# Nanobody mutants at the interface with CmoB

The target is the tRNA 5-methoxyuridine(34)/uridine 5-oxyacetic acid(34) synthase CmoB from Pseudomonadota.

Target sequence: MFYHRRSPIEHLLALKDCLVKGGELVLETLVVEGDQHQVLVPEDRYAQMRNVWFLPSVPALELWLRRAGFSDVRCVDVSVTSVEEQRGTEWMKYQSLSDFLDPTDHSKTIEGLPAPIRAVIVAKK

Starting nanobody, numbered sequentially along the chain: QVQLQESGGGLVQAGGSLRLSCAASGSSISTYYAGWYRQAPGKQREFVAISLRKYPYYAGSVKGRFTISRDNAKNTVYLQMNSLEPEDTAVYYCNVNTGRPEYWGQGTQVTVSA

Modelled complex:
């Protein structure tokens, strides 16, 4: 998953190198609310997940893709419920994202951090 | 516990405008993300817009033409659609999403004629 990458820019460059000219990248990942300057760097757990390194906003991720040399960068889907991914531990296996949100403010995780949004971004080589 | 009712759809000529409304009942939607999706005949449902607290996001095909907004006092989400084109023809669905549960309206038809 992209948000588990310690070197997200190098990963985007590697993905670009795998495409033919005119080929498209479809990137599905977690993002957070924000403008082009927002990248969340969790200190510890994020929605109870370990090893979450960088969570950009959609505009920040679009900027990263453009700086990596992609063109025609556009967001084609945004969803709050799309983050039902398995963890490497059994206790995470049966939980949903809503179990990790603040019950009084669903825009926040239980750790008090901005809640995740699933985004699908498309870009051309 | 939330029920959603879309309204404001209809027939409009290309270049025209419509404002869709999504009235919520049962519970306040002020703490939830809300958005709009659309489905044209024979196509998969596609994302249109989502209203976050500060930073709404739009599909690339509608950015600059459509504006999502909400009025929490009326428990309602809006989609202002300007510069409509025939390819905007679809059933538009309101969605209110908390991770669990997710609520959908019944949809409102928008038809844009040349």
């Amino acid at each position: 998953m992209f948000y588990h990458r310690r070197s997200p820019i190098e990963h985007l460059l590697a993905l670009k190198d795998c495409l033919v000219k005119g080929g498209e990248l479809v990137l599905e990942t977690l993002v957070v609310e924000g403008d082009q300057h927002q990248v969340l760097v969790p200190e510890d757990r994020y929605a109870q997940m370990r090893n979450v390194w960088f969570l950009p906003s959609v505009p920040a991720l679009e900027l990263w893709l453009r700086r990596a040399g992609f063109s025609d960068v556009r967001c084609v889907d945004v969803s709050v419920t799309s983050v039902e991914e398995q963890r490497g531990t059994e206790w995470m296996k049966y939980q949903s994202l809503s179990d990790f949100l603040d019950p009084t403010d669903h825009s926040k995780t239980i750790e008090g951090l901005p809640a995740p949004i699933r985004a699908v971004i498309v870009a051309k080589k | 516990q939330v029920q959603l009712q879309e309204s404001g759809g209809g027939l409009v000529q290309a270049g025209g405008s419509l404002r869709l409304s999504c009235a919520a009942s049962g519970s306040s939607i002020s703490t939830y993300y809300a958005g709009w999706y659309r489905q044209a005949p024979g196509k998969q449902r596609e994302f249109v817009a989502i209203s976050l607290r500060k930073y709404p996001y739009y599909a690339g095909s509608v950015k600059g033409r459509f504006t999502i907004s909400r009025d929490n006092a009326k428990n309602t989400v809006y989609l202002q659609m300007n510069s409509l084109e025939p390819e905007d023809t679809a059933v538009y669905y309101c969605n209110v999403n908390t991770g669990r549960p997710e609520y959908w309206g019944q949809g409102t038809q928008v038809t844009v004629s040349a």

Every structure and binding outcome here is a computed prediction, and none was measured.

## The CDR loops around target Glu33 and Val80

Relative to the starting binder, which serves as the template, Leu52→Glu/Arg53→Leu/Gly99→Arg is predicted to bind worse and is dropped. In the template's CDR2, Leu52 packs against target Glu33 and Ile117, and Arg53 hydrogen-bonds to target Glu33 and Ser107. CDR3 Gly99 only grazes the target. The mutant has no reliable pose, though placing an acid beside target Glu33 is a plausible liability.

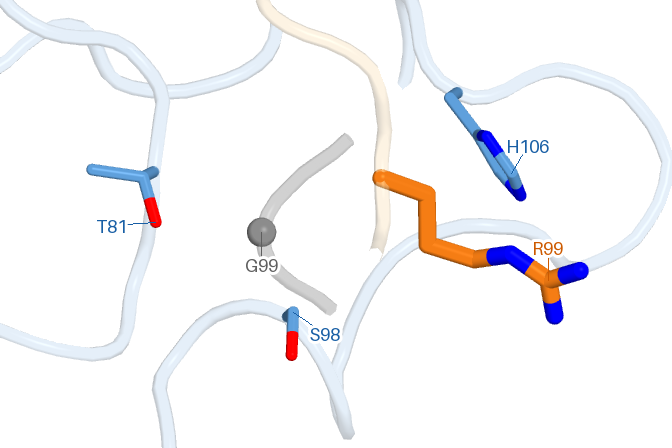
Gly99→Arg near target Thr81, Ser98 and His106, with the old side chain gray, the new one orange and target residues blue. Here and below, any dashes link polar atoms that lie close in one sampled model; a bond that most other predictions lack is treated as absent in the text.

Introduced into the binder, Tyr33→Met/Ile50→Val/Tyr58→Arg compromises predicted affinity and is not kept. CDR1 Tyr33 originally rests on target Val80 and Ile117, CDR2 Ile50 rests on target Val78, and Tyr58 skirts target Cys75. Smaller side chains at 33 and 50 may cover this hydrophobic surface less well, but no dependable complex is available to check.

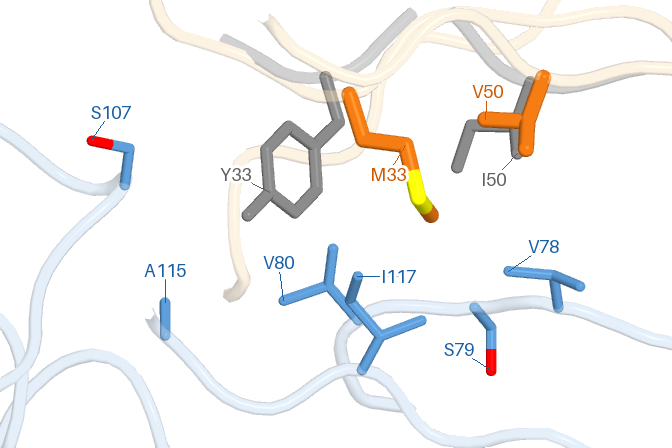
Tyr33→Met/Ile50→Val with target Val78, Val80 and Ile117.

Modelled binding deteriorates after Lys54→Gly/Asn97→Asp/Gly99→Pro, so the template stands. Lys54 bonds to target Glu33 through its backbone, and Asn97 lies against target Val80. The mutant's placement is uncertain. Glycine may loosen CDR2, while aspartate brings charge to a nonpolar contact and proline restricts the CDR3 backbone.

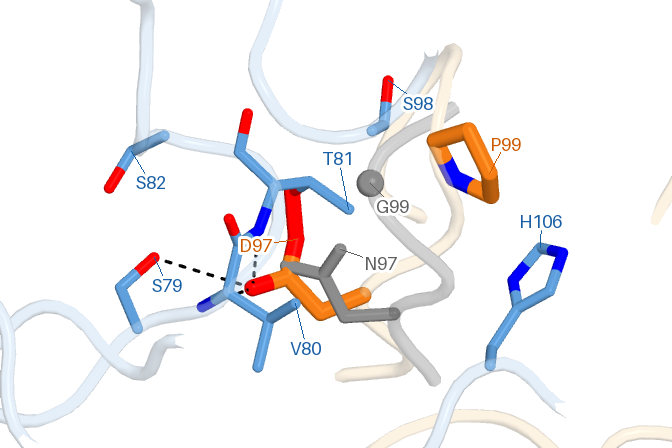
Asn97→Asp/Gly99→Pro with target Val80, Thr81 and His106.

Compared with the template, Thr98→Asn/Gly99→His is predicted to bind better and becomes the new template. Both CDR3 positions previously made only glancing contact. Asn98 now forms a backbone hydrogen bond to target His106, while His99 packs against target Val80, Leu101 and His106 and bonds to the His106 backbone. The polar ring appears to fill space that glycine left empty, although the swaps are not tested separately. Binder Arg100 also gains a salt bridge to target Glu84, while Tyr33 loses target Ile117 and Asn97 loses target Val80.

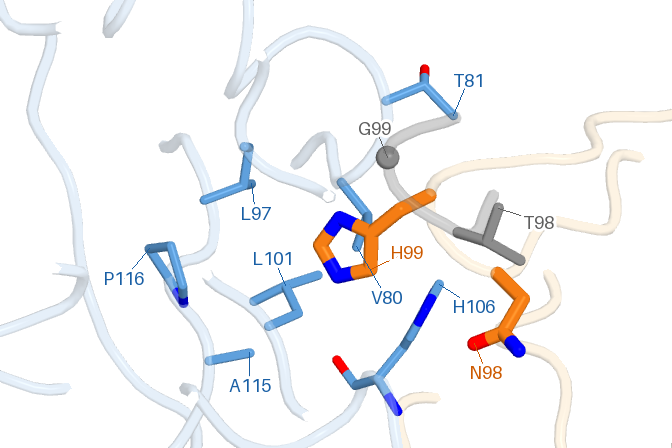
Thr98→Asn/Gly99→His with target Val80, Leu101, His106 and Pro116.

## CDR2 along target residues 33 to 35

Leu52→Val/Ala59→Val gives a greatly compromised predicted affinity and is discarded. Leu52 spans target Glu33 and Ile117, whereas Ala59 has only a marginal contact with target Cys75. Valine at 52 may be too short to span the same gap, but the mutant cannot be placed with confidence.

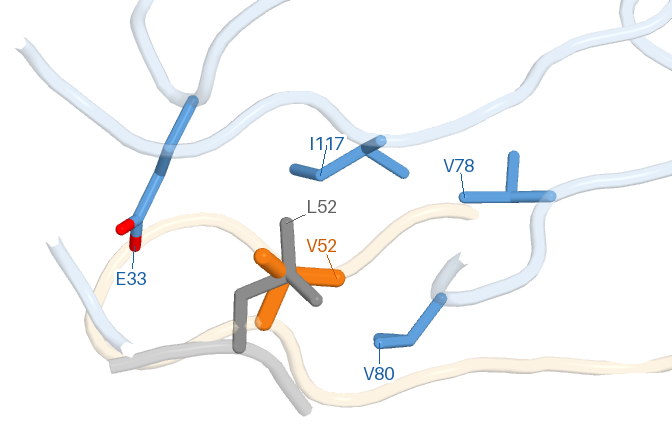
Leu52→Val with target Glu33, Val80 and Ile117.

Predicted binding declines after Arg53→Phe/Tyr55→Ile, leaving the template unchanged. Both positions keep their backbone bonds to target Glu33. However, Phe53 cannot form arginine's salt bridge to target Asp105, and Ile55 packs on target Gly34 and Asp35 but no longer on Glu33. In CDR3, His99 loses its bond to target His106 and Arg100 its bridge to target Glu84. These polar losses may outweigh the gains, which include a bond from binder Tyr57 to the target Val32 backbone.

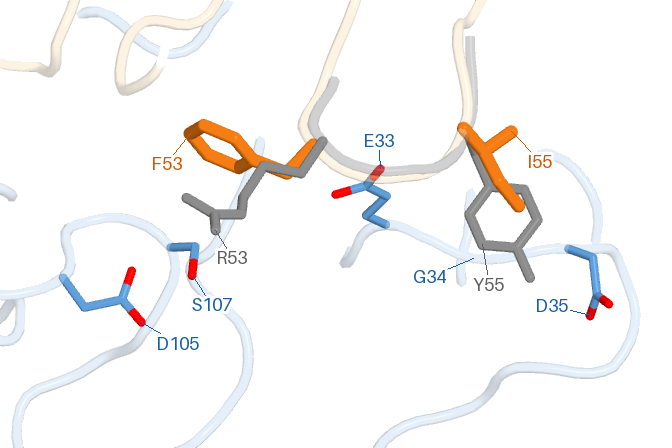
Arg53→Phe/Tyr55→Ile with target Glu33, Gly34, Asp35 and Asp105.

Against the same template, Tyr33→His/Leu52→Ile/Ala59→Leu is expected to bind worse and is set aside. His33 retains the contact with target Val80, Ile52 trades target Glu33 for Val80, and Leu59 reaches target Val76. Binder Arg53 gains a salt bridge to target Glu33 but loses its backbone bond there and its bridge to target Asp105. Framework Tyr37 also loses its bond to the target Val78 backbone. Added nonpolar contact apparently does not repay these losses.

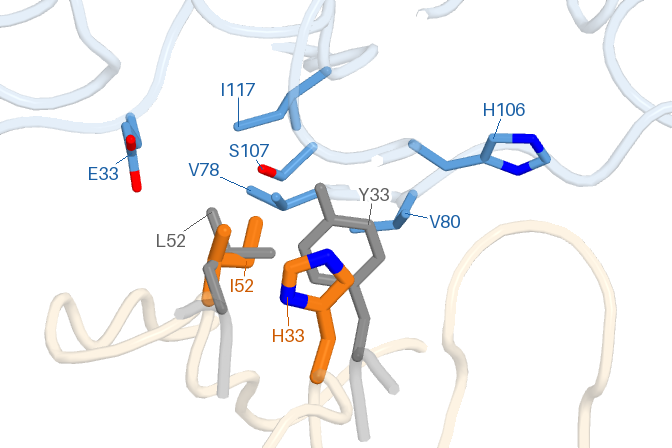
Tyr33→His/Leu52→Ile with target Glu33, Val80 and Ile117.

In the binder, Leu52→Phe/Tyr55→Glu/Arg100→Asp severely compromises computed affinity and is not retained. Phenylalanine may crowd the space leucine occupies beside target Ile117, and Asp100 reverses the charge that paired with target Glu84. Glu55 replaces a ring lying along target residues 33 to 35. With no credible pose, the loss cannot be assigned to any one swap.

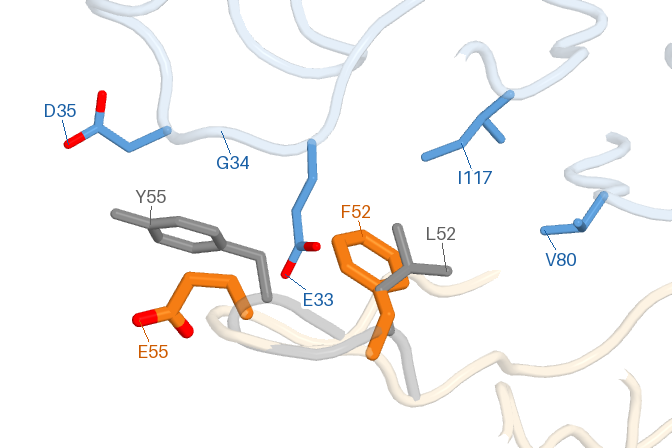
Leu52→Phe/Tyr55→Glu, laid onto the template's pose, with target Glu33, Asp35 and Ile117.

Modelled binding deteriorates sharply after Leu52→Ile/Tyr55→Leu, and the template is kept. Both swaps alter the side chains packed against target Glu33, and the resulting complex is poorly defined. Every mutant replacing Leu52 so far has fared worse, which suggests that its shape matters as well as its hydrophobicity.

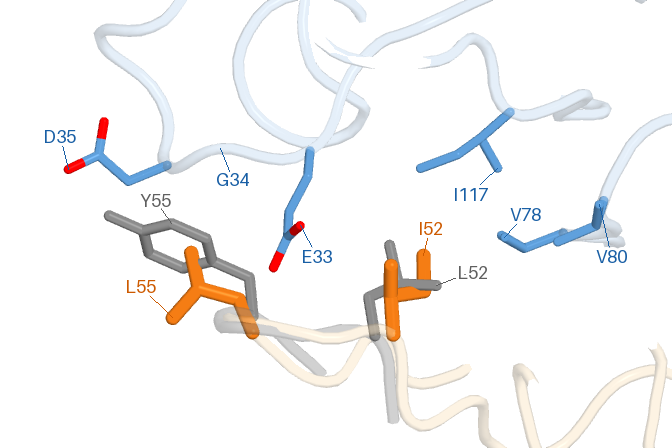
Leu52→Ile/Tyr55→Leu with target Glu33, Gly34, Asp35 and Ile117.

## The surfaces around target Val78 and His106

Relative to the template, Tyr33→Thr/His99→Lys is predicted to bind far worse and is dropped. The swaps remove two rings that lie against target Val80, one of which, His99, also bonds to the target His106 backbone. A short threonine and a flexible, charged lysine are probably poor substitutes on this surface, though no firm pose emerges.

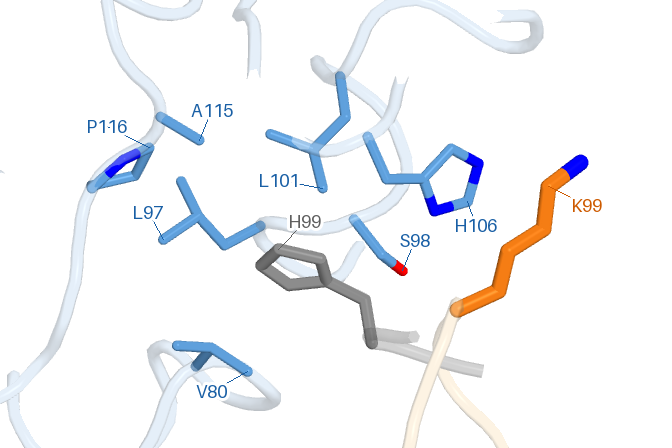
His99→Lys with target Val80, Leu101 and His106.

Ile50→Lys/Tyr57→Phe/Asn98→Thr gives a much lower predicted affinity and is also dropped. Lysine puts a charge where isoleucine met target Val78, and phenylalanine lacks the hydroxyl with which Tyr57 bonds to the target Gly34 backbone. Thr98 restores a residue that originally only brushed target His106. Any of these could contribute, and the mutant's orientation is unresolved.

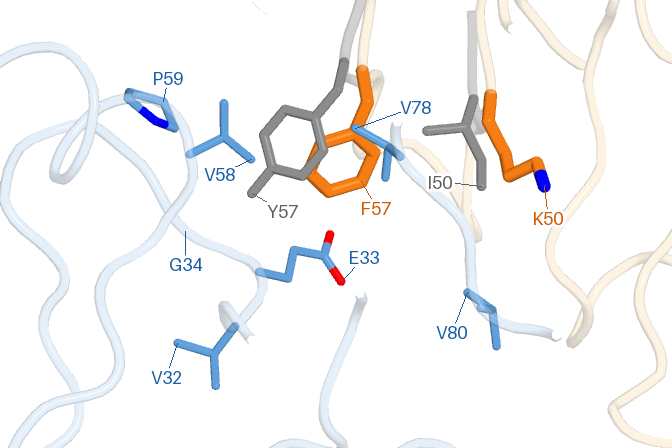
Ile50→Lys/Tyr57→Phe, laid onto the template's pose, with target Gly34, Val58, Pro59 and Val78.

Computed binding improves greatly after Lys54→Arg/Pro56→Ser/Arg100→Tyr, and this mutant becomes the template. Arg54 keeps the backbone bond to target Glu33, and position 56 makes no lasting contact before or after. The clearest change is at 100, where the salt bridge to target Glu84 gives way to packing and a backbone hydrogen bond with target His106. Binder Asn97 also regains target Val80. A ring against His106 may be worth more than the ion pair, although Ser56 could help indirectly through loop shape.

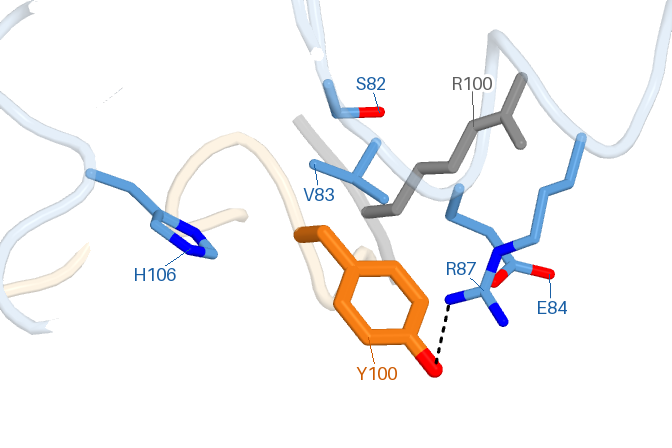
Arg100→Tyr with target Glu84, Arg87 and His106.

Compared with this template, Leu52→Met/Tyr57→Met/Tyr100→Val is expected to bind far worse and is not adopted. Met52 preserves leucine's contacts. Met57 keeps target Val58 but loses Pro59, Val78 and the bond to Gly34, while Val100 leaves target His106 and only skims Glu84 and Ser98. Removal of the two tyrosines is the likeliest cause, and new packing of binder Asn97 and Glu102 on target Thr81 does not compensate.

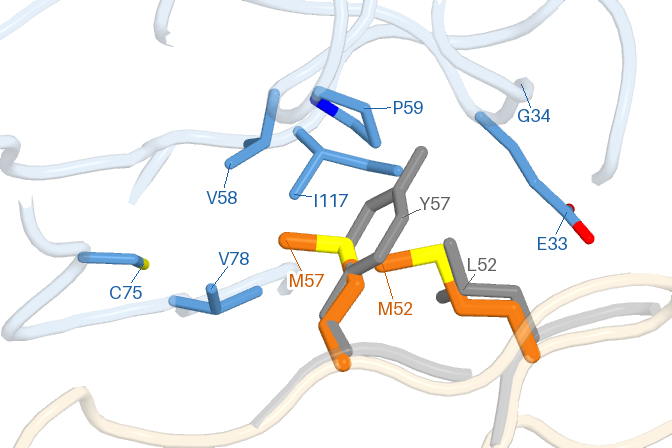
Leu52→Met/Tyr57→Met with target Glu33, Gly34, Val58, Pro59 and Val78.

Introducing Ile50→Met/Tyr58→Ser/Tyr100→Phe strongly compromises modelled affinity, so the template remains. Met50 still meets target Val78, and Ser58 is as peripheral as the tyrosine it replaces. Phe100, however, leaves target His106 for Leu97, and binder Arg54 and Tyr55 lose their backbone bonds to target Glu33. A ring alone may therefore be insufficient at 100, though the local contacts do not explain the disruption in CDR2.

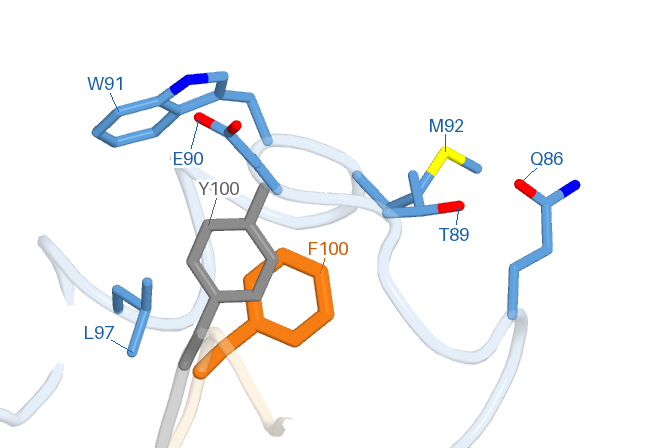
Tyr100→Phe, with the template laid onto the mutant's pose, near target Trp91, Met92 and Leu97.

## CDR2 between target Glu33 and Cys75

Predicted binding falls steeply after Tyr57→Arg/Tyr58→Phe, and neither swap is kept. Tyr58 hardly engages target Cys75, whereas Tyr57 packs against target Val58, Pro59 and Val78 and bonds to Gly34. The mutant lacks a trustworthy pose, but arginine seems ill suited to that largely nonpolar site.

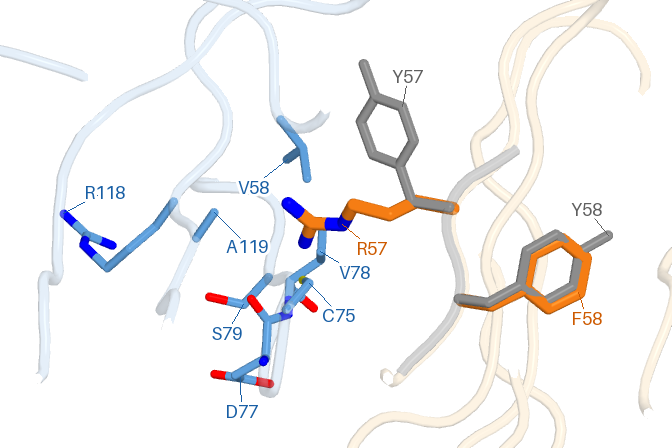
Tyr57→Arg/Tyr58→Phe, laid onto the template's pose, with target Val58, Cys75 and Val78.

Relative to the template, Arg53→Thr/Arg54→Lys/Tyr55→Glu is predicted to bind better and replaces it. All three positions keep their backbone bonds to target Glu33. Thr53 gives up packing on target Ser107 but adds a side-chain hydrogen bond to Glu33, which may secure the loop. Glu55 packs on target Glu33 and Gly34 and no longer touches Asp35. Elsewhere, binder Asn97 gains target Thr81 and His99 stops packing on target His106. Glu55 also appeared in an earlier, much weaker mutant, so that loss probably reflects its companion swaps or the different template.

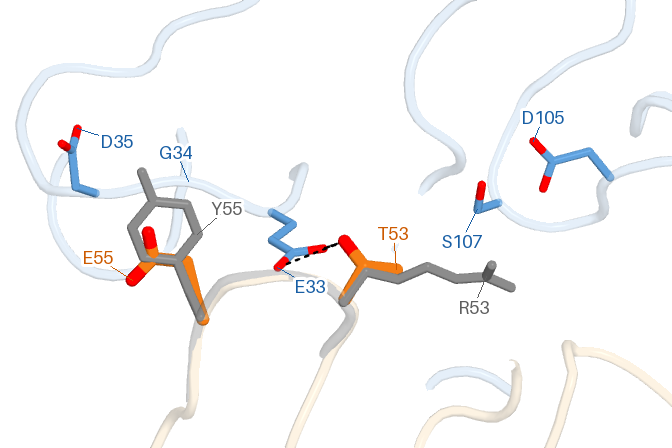
Arg53→Thr/Tyr55→Glu with target Glu33, Gly34, Asp35 and Ser107.

In the new template, Tyr57→Ile/Tyr58→Phe gives a severely compromised predicted affinity and is discarded. Ile57 retains only target Val58, while Phe58 stays marginal. The binder shifts on the target, Ile50 loses target Val78, and Tyr100 loses packing and a hydrogen bond with target His106. These distant effects suggest that Tyr57 helps set the orientation of the whole nanobody.

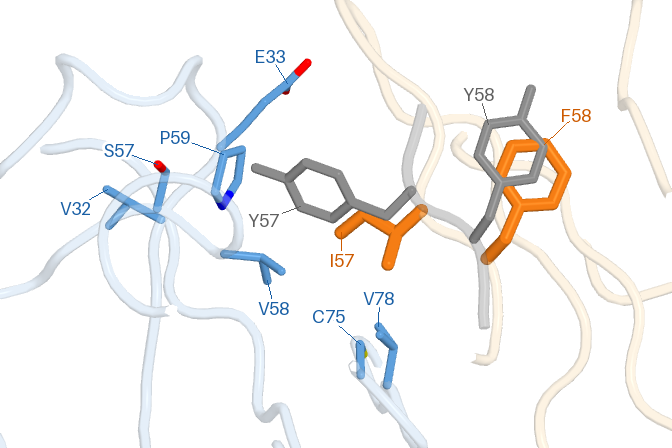
Tyr57→Ile/Tyr58→Phe with target Val58, Pro59, Cys75 and Val78.

Modelled binding deteriorates greatly after Thr53→Arg/Tyr57→Phe/Asn97→Tyr, and the template is retained. The swaps remove the hydroxyls that bond to target Glu33 and Gly34 and put a bulky ring where Asn97 meets target Val80 and Thr81. No convincing complex is obtained. Since earlier templates accommodate Arg53, the other two swaps are the stronger suspects.

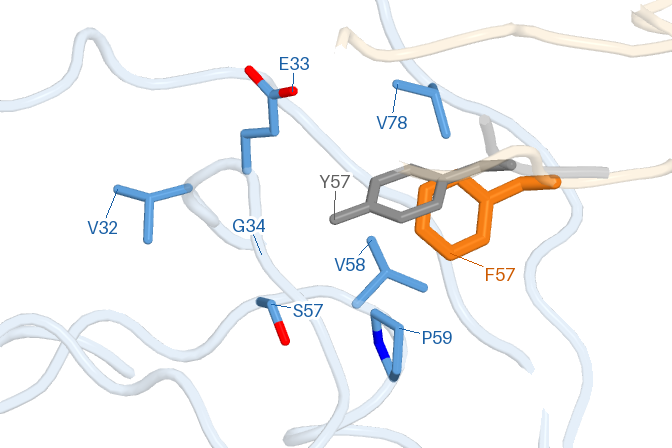
Tyr57→Phe with target Gly34, Val58, Pro59 and Val78.

## The overall interface

The best design carries Arg53→Thr/Tyr55→Glu/Pro56→Ser/Thr98→Asn/Gly99→His/Arg100→Tyr. It is predicted to bind far better than the starting nanobody, with a confidently modelled interface.

Final sequence: QVQLQESGGGLVQAGGSLRLSCAASGSSISTYYAGWYRQAPGKQREFVAISLTKESYYAGSVKGRFTISRDNAKNTVYLQMNSLEPEDTAVYYCNVNNHYPEYWGQGTQVTVSA

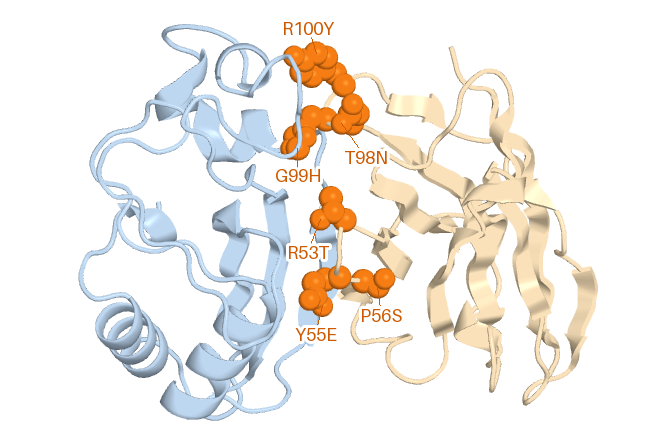
The whole final complex, with the target pale blue, the binder pale orange and side chains that differ from the start shown as orange spheres.

The predictions favor a binder that covers the hydrophobic surface around target Val78, Val80 and Ile117 and hydrogen-bonds to the loops beside it. Binder Tyr33, Phe47, Ile50 and Leu52 supply the cover, with a compact Asn97 alongside, and Tyr37 and Gly60 bond to the backbone of the target strand. The backbone of binder residues 53 to 55 holds target Glu33, apparently helped by a small hydroxyl side chain at 53. Position 57 favors tyrosine, which packs against target Val58, Pro59 and Val78 while bonding to Gly34.

In CDR3, the models favor Asn98 and polar rings at 99 and 100. His99 packs on target Val80 and Leu101 and bonds to the backbones of target His106 and Pro116, while Tyr100 packs and hydrogen-bonds with target Ser98 and His106.

The predictions argue against replacing Tyr57 or Tyr100, even with phenylalanine, reshaping Leu52, or putting charged side chains at 50, 52, 57 or 99. Because every mutant combines swaps, these preferences are inferences from recurring patterns and do not establish the effect of any single residue.